The target was the pilus assembly protein PilZ from Desulfuromonas sp., possibly a single domain of it.

Target sequence: MGPGAVLARRRHRGETNKAAGGKGMNEKRHESRFKERVQVRYGEQRPVKIGFTDDLSPKGFFIKTATIFAPKTELKIDLCLPGGETVSLEGTVRWAKRTSPDRIRLGQKGGMGIHVSRFVSGEEEYLRHCAEIQAKRMG

Starting binder sequence: QNSFSRYLKDIIFFIIFSILNFLAEAVDKAYENGKISESTARFLYRIIFYLLEILYDILEEADQ

Folding the sequences together gives this model.
């Protein structure tokens, strides 16, 4: 266990997602391997606001964030892929996902669906990563 | 856990998220104003995203 070491580890894993069948939970430790978050910076003028995405596709992606913009807003977006490659693109907010009327849940379920309008740089790396994600989901 | 306890946790996580966003904007401004080097700005962003990842992990586990 290599925890984020410097911070408290409040891990409450009710390990219910094991695939071992019955009540055995000892073999289902693969969840963390499929949580490959892509770092996202975005903004109207400069990509300074932060978020994550783990759902990239050639046409768009969803940014998990509590700071959303209205639909049709144009954003400058920088992605840092897990391999360290940087992608710069311009996208348009297609929809903003609202949580309950209680805005407290924005960080959990809030975010924006982004349509990729054009790449500034890193298109090949982006598409290669999309193919990797799609292959993992099919498996 | 009851509705109040979950409500309080959601408020705390939102505040932390907002602080991290504020810090990211401050780092960008410091770099743009020439007050820190590019390598310092990159390092600070790495720390911010590291903390953000921990926050998201906690949120996702709390919802299970």
């Amino acid at each position: 266990m290599g925890p984020g070491a410097v911070l408290a580890r409040r891990r409450h894993r009710g390990e219910t997602n094991k695939a071992a069948g019955g009540k055995g939970m000892n073999e289902k430790r693969h969840e963390s391997r499929f949580k490959e978050r892509v770092q996202v910076r975005y903004g109207e003028q400069r990509p300074v606001k932060i978020g994550f995405t783990d759902d990239l596709s050639p046409k768009g992606f969803f940014i998990k964030t509590a700071t959303i913009f209205a639909p049709k807003t144009e954003l400058k977006i920088d992605l840092c892929l897990p391999g360290g490659e940087t992608v710069s693109l311009e996208g348009t907010v297609r929809w903003a996902k609202r949580t309950s009327p209680d805005r407290i849940r924005l960080g959990q379920k809030g975010g924006m669906g982004i349509h990729v309008s054009r790449f500034v740089s890193g298109e090949e790396e982006y598409l290669r990563h999309c193919a990797e994600i799609q292959a993992k989901r099919m498996g | 856990q009851n509705s109040f306890s979950r409500y309080l946790k959601d408020i705390i996580f939102f505040i932390i998220f907002s602080i991290l966003n504020f810090l990211a904007e401050a780092v960008d401004k410091a770099y743009e104003n020439g007050k820190i080097s590019e390598s310092t700005a990159r390092f600070l962003y790495r720390i911010i995203f590291y903390l953000l990842e921990i926050l998201y992990d906690i949120l996702e586990e709390a919802d299970q």

Every structure and binding outcome described here was predicted by computation rather than measured.

Trial 1 made the replacements R6D, F49S and D63T in the starting binder, and the modelled interaction became much weaker. Binder Phe49, on helix 2, had rested against target strand residues Gln39, Arg41, Ile50 and Phe52, whereas the small serine only grazed Gln39 and Ile50 in a shifted pose. Losing the ring probably outweighed any relief of repulsion between binder Arg6 and target Arg105.

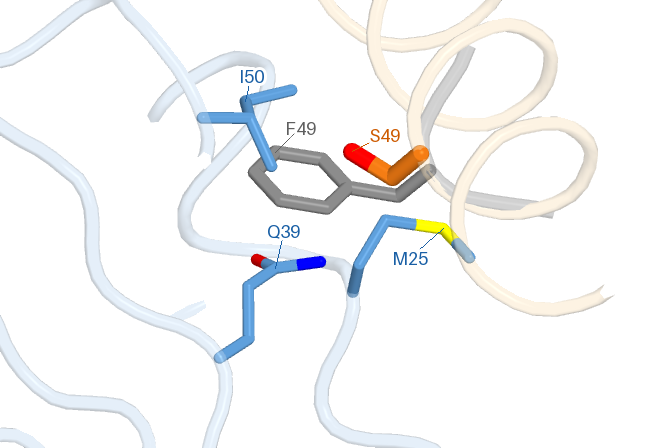
F49S near target Gln39 and Ile50, with the old side chain in gray, the new one in orange and target residues in blue. Each close-up shows one of several predicted models, with close polar atoms joined by dashes; the text goes by what most predictions agree on, which may be fewer bonds.

Trial 2 combined F49E, Y56P and E61R and was strongly disfavored by the calculation. No reliable pose emerged. Plausible causes were the charge replacing binder Phe49 and the helix-breaking proline replacing Tyr56, which had contacted target Phe52 and hydrogen-bonded to the Lys64 backbone.

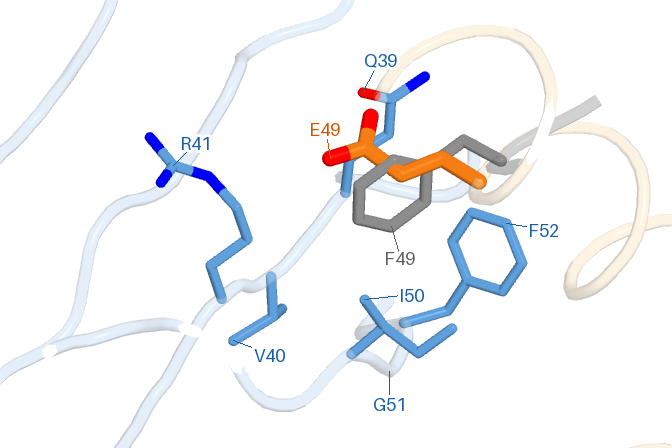
F49E overlaid on the parent pose, near target Gln39, Arg41, Ile50 and Phe52.

In trial 3, Y7M, F17L and E60F made the design far less likely to bind, by the model. The variant could not be placed with confidence. Binder Glu60 had formed salt bridges with target Lys35, Arg37 and Lys64, which phenylalanine cannot do, and the smaller Leu17 may have covered target Thr65 and Ala66 less well.

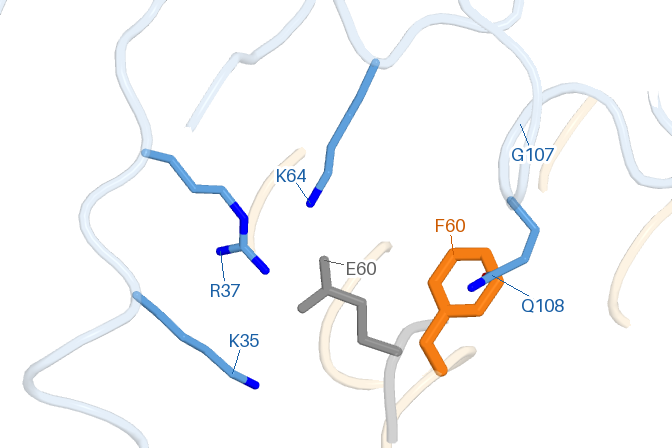
E60F overlaid on the parent pose, near target Lys35, Arg37 and Lys64.

Trial 4 introduced D10F, F49W and Y50K, and computed binding went down. Binder Trp49 spread over target Gln39, Val40, Ile50, Gly51 and Phe52, but the pose moved and binder Tyr56 lost its hydrogen bond to the target Lys64 backbone. The larger ring may have displaced the helix. Binder position 10 kept its contact with target Ile104.

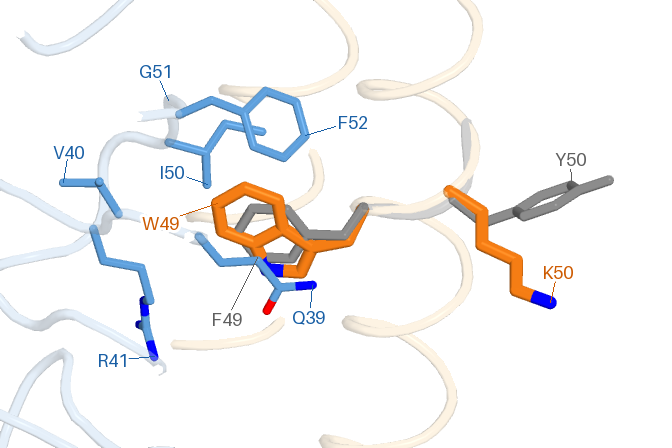
F49W and Y50K with target Gln39 to Arg41 and Ile50 to Phe52.

Trial 5, with R6W, F49E and E60D, underperformed in silico by a wide margin. Its binding geometry was uncertain. As in trial 2, a carboxylate at binder position 49 probably suited target Ile50 and Phe52 poorly, and shortening binder Glu60 may have strained its salt bridges.

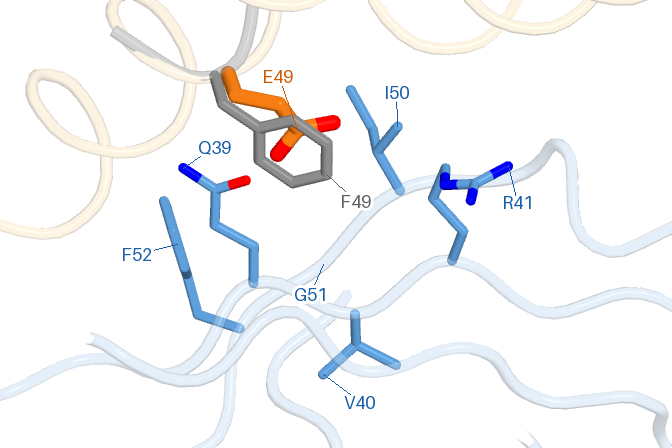
F49E superimposed on the parent pose beside target Gln39, Ile50 and Phe52.

Trial 6 applied R6E, N21I and E25Y, and computed binding fell sharply. The model found no dependable placement. Isoleucine cannot reproduce the side-chain hydrogen bond from binder Asn21 to the target Ile50 backbone, nor tyrosine the salt bridge from binder Glu25 to target Lys49, so either loss could have contributed.

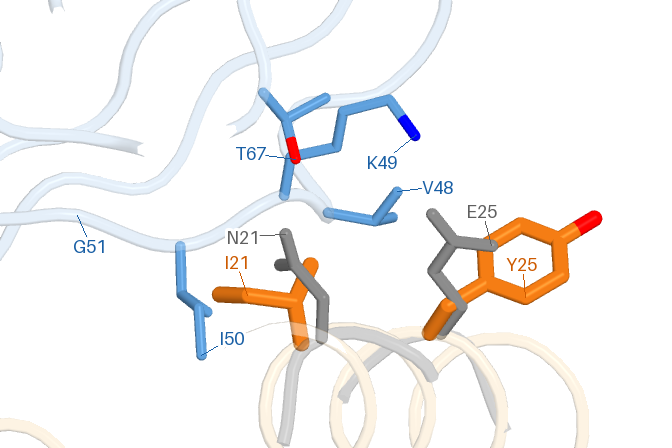
N21I and E25Y overlaid on the parent pose, near target Val48, Lys49 and Ile50.

Trial 7 introduced N21Q, Y56W and D63V, and the modelled interaction became stronger. In a shifted pose, the longer amide of binder Gln21 hydrogen-bonded to the backbone of target Val48 as well as Ile50. Binder Trp56 gave up the tyrosine's hydrogen bond but lay against target Phe52, Lys64 and Thr65, while binder Val63 added a nonpolar contact with target Ile104. Any of these may have helped, and the variant became the parent sequence.

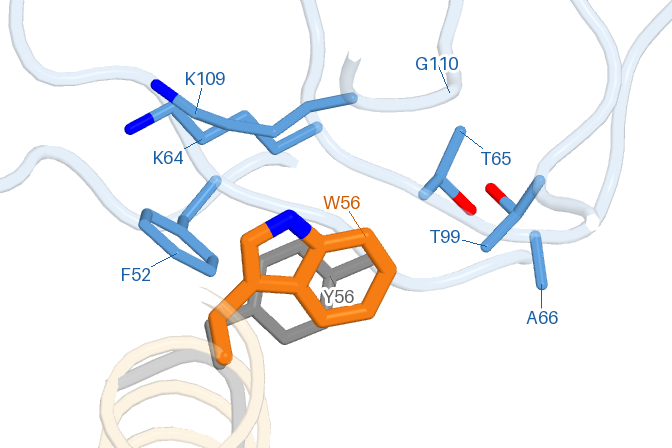
Y56W among target Phe52, Lys64, Thr65 and Ala66.

Trial 8 added D10H, V27T and L59F and was favored by the calculation. Where binder Asp10 had touched target Pro101, His10 lay along Thr99, Ser100 and Pro101 and hydrogen-bonded to the Thr99 backbone. Binder Phe59 met target Ile104, as leucine had, but with a larger side chain. These replacements seemed likelier contributors than binder Thr27, which had no steady target contact. All three were carried forward.

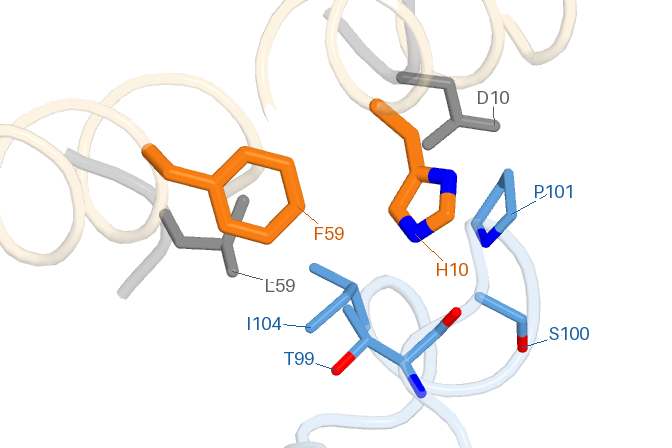
D10H and L59F with target Thr99, Ser100, Pro101 and Ile104.

In trial 9, F17N, D28F and Y45F left computed binding essentially unchanged. Binder Asn17 traded nonpolar packing for a hydrogen bond to target Thr67, and binder Phe28 traded a salt bridge with target Arg46 for packing along Arg46, Pro47 and Val48. Binder Phe45 still met target Arg41, but binder Gln21 lost its bond to target Val48. Gains and losses may have cancelled, and the parent sequence was kept.

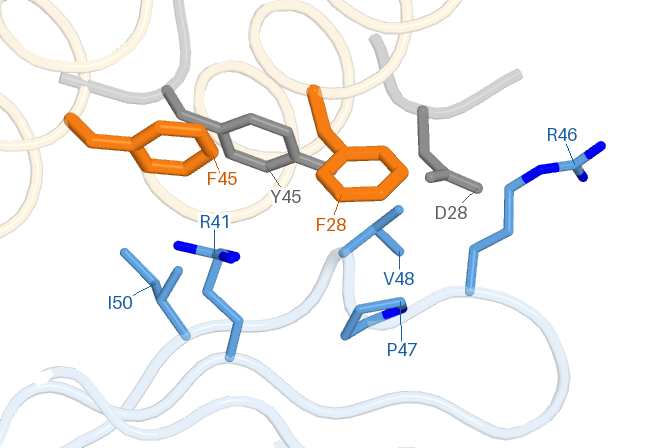
D28F and Y45F with target Arg41, Arg46, Pro47 and Val48.

Trial 10 combined Y7V, Q21H and F49H, and the modelled interaction weakened greatly. No trustworthy pose was obtained. Histidine may have been too rigid to reproduce the hydrogen bonds from binder Gln21 to the target backbone, and too polar to stand in for binder Phe49 over target Val40 and Ile50.

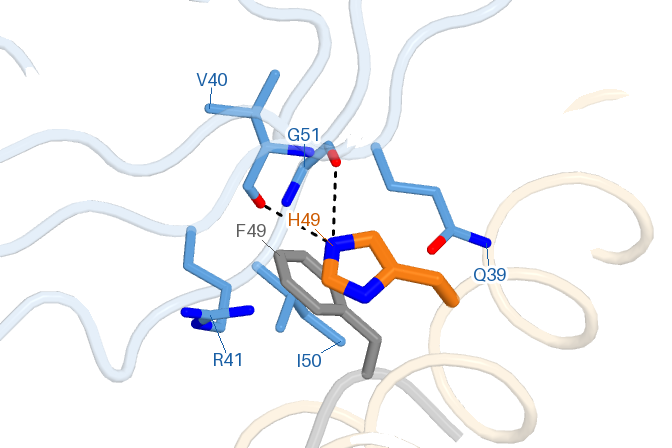
F49H near target Gln39, Val40, Arg41 and Ile50.

Trial 11 carried Y45A, F49A and W56Y and was heavily disfavored by the calculation. Both alanines lost contact with target Arg41, and binder Gln21 lost its bond to target Val48. Binder Tyr56 hydrogen-bonded to the backbone of target Thr65 and Ala66, but this apparently could not offset the removal of two aromatic rings.

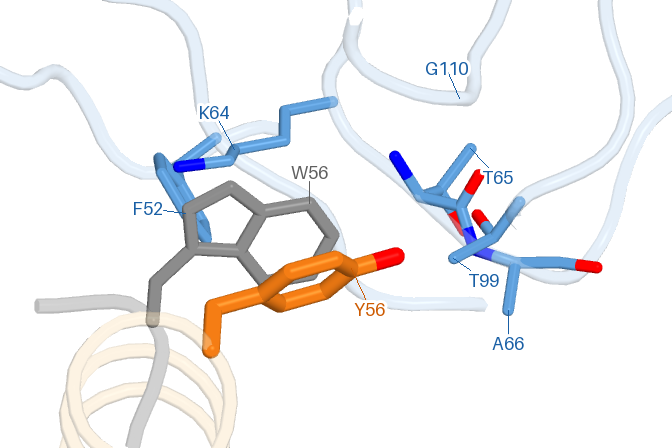
W56Y among target Phe52, Lys64, Thr65 and Ala66.

With Y7E, D28N and F49M, trial 12 underperformed the parent sequence in silico. Neutral Asn28 on the binder still touched target Val48 but lost the Arg46 salt bridge. Binder Met49 retained target Gln39, Arg41 and Ile50 but not Val40, suggesting that a flexible nonpolar chain only partly substituted for the ring.

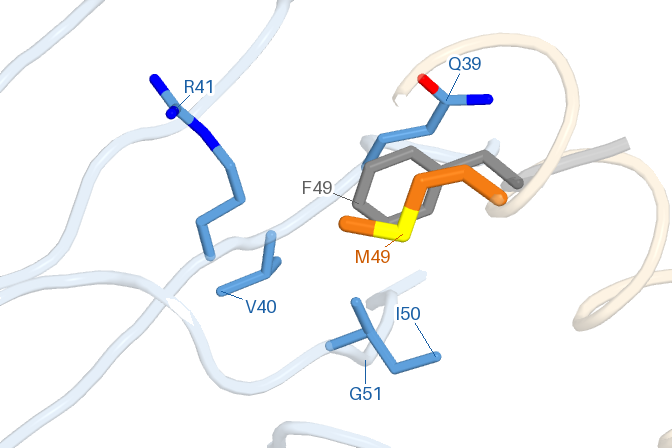
F49M near target Gln39, Val40, Arg41 and Ile50.

Trial 13 introduced H10Y, F13I and V63A, and the model rated the design less likely to bind. Binder Tyr10 contacted target Pro101 and Ile104 without the histidine's bond to Thr99, and binder Ala63 scarcely reached target Ile104. A looser hold on this region was a plausible cause.

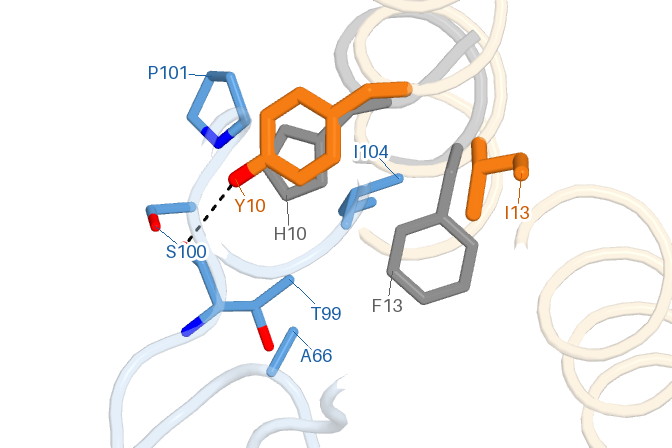
H10Y and F13I with target Ala66, Thr99, Pro101 and Ile104.

In trial 14, H10E, F49W and W56Y lowered computed binding. Binder Trp49 extended to target Gly51 and Phe52, but the pose shifted, as in trial 4. Binder Glu10 lacked the bond to target Thr99, binder Tyr56 missed target Thr65, and binder Phe59 left target Ile104. Broader contact at one position apparently did not repay these losses.

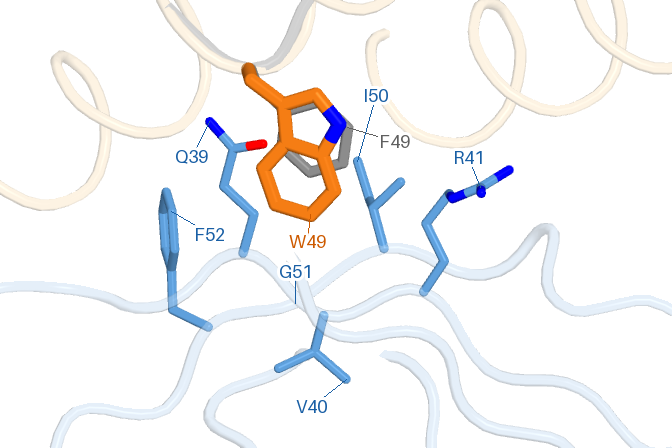
F49W with target Gln39 to Arg41 and Ile50 to Phe52.

Trial 15 applied F17M, L20M and W56F, giving a much weaker modelled interaction. Binder Met17 touched target Thr65 instead of Ile50 and Ala66, while binder Phe56 exchanged target Thr65 for Arg37. The binder moved, and its His10 lost the bond to target Thr99. The larger aromatic groups at binder positions 17 and 56 may have helped hold the pose.

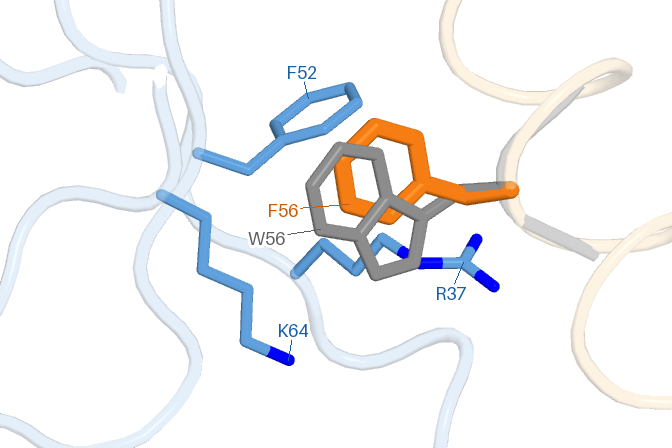
W56F beside target Arg37, Phe52 and Lys64.

Trial 16 combined F17Y, D28Y and I54K and outperformed the parent sequence in silico. Binder Tyr17 kept a ring against target Ala66 while hydrogen-bonding to Thr65, Thr67 and the backbone of Ala66 and Thr67. Binder Tyr28 exchanged a salt bridge for packing along target Arg46, Pro47 and Val48, and binder Lys54 made no steady contact. Comparison with trial 9 suggested a benefit from having both a ring and a polar group at position 17, although no variant isolated it. The replacements were kept, even though binder His10 lost its bond to target Thr99.

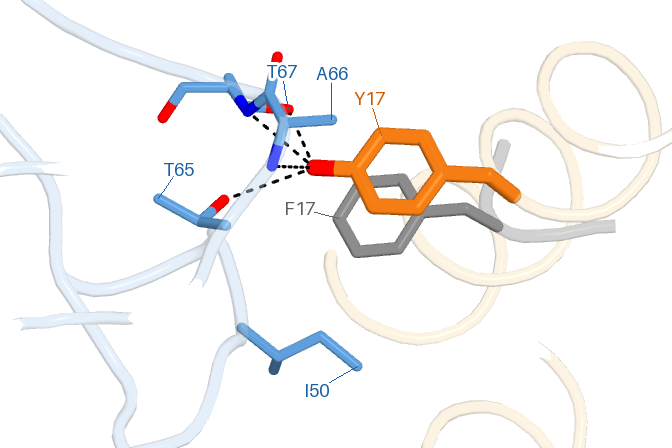
F17Y with target Ile50, Thr65, Ala66 and Thr67.

The best design accumulated the replacements of trials 7, 8 and 16, and its computed binding was far stronger than that of the starting binder, with a confidently predicted interface.

Final binder sequence: QNSFSRYLKHIIFFIIYSILQFLAEATYKAYENGKISESTARFLYRIIFYLLEKLWDIFEEAVQ

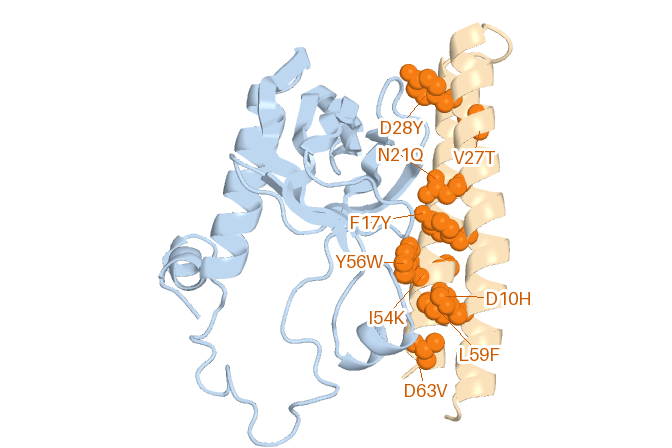
The final complex, with the target in pale blue, the binder in pale orange and side chains that differ from the start as orange spheres.

Overall, the predictions favored nonpolar coverage of target Ile50 and Phe52, supplied by binder Ala24, Phe49, Leu52 and Trp56, with binder Tyr45 against target Arg41. Around this core they favored binder Gln21 bonding to the target Ile50 backbone, binder Tyr17 on the target Thr65 to Thr67 loop, and binder His10, Phe59 and Val63 against target Pro101 and Ile104. Binder position 28 accepted either aspartate or an aromatic ring. Acidic binder residues Glu25, Glu32 and Glu60 paired with target Lys49, Arg46 and Lys64, respectively, and binder Glu53 and Asp57 with target Arg37.

The calculation disfavored every variant that replaced binder Phe49, whether with a smaller, larger or charged side chain. It also disfavored those that shrank Trp56, placed an aliphatic residue at position 17, removed the amide at 21, or replaced His10 or Glu60. Because replacements always came in groups, these preferences remained inferences about individual positions.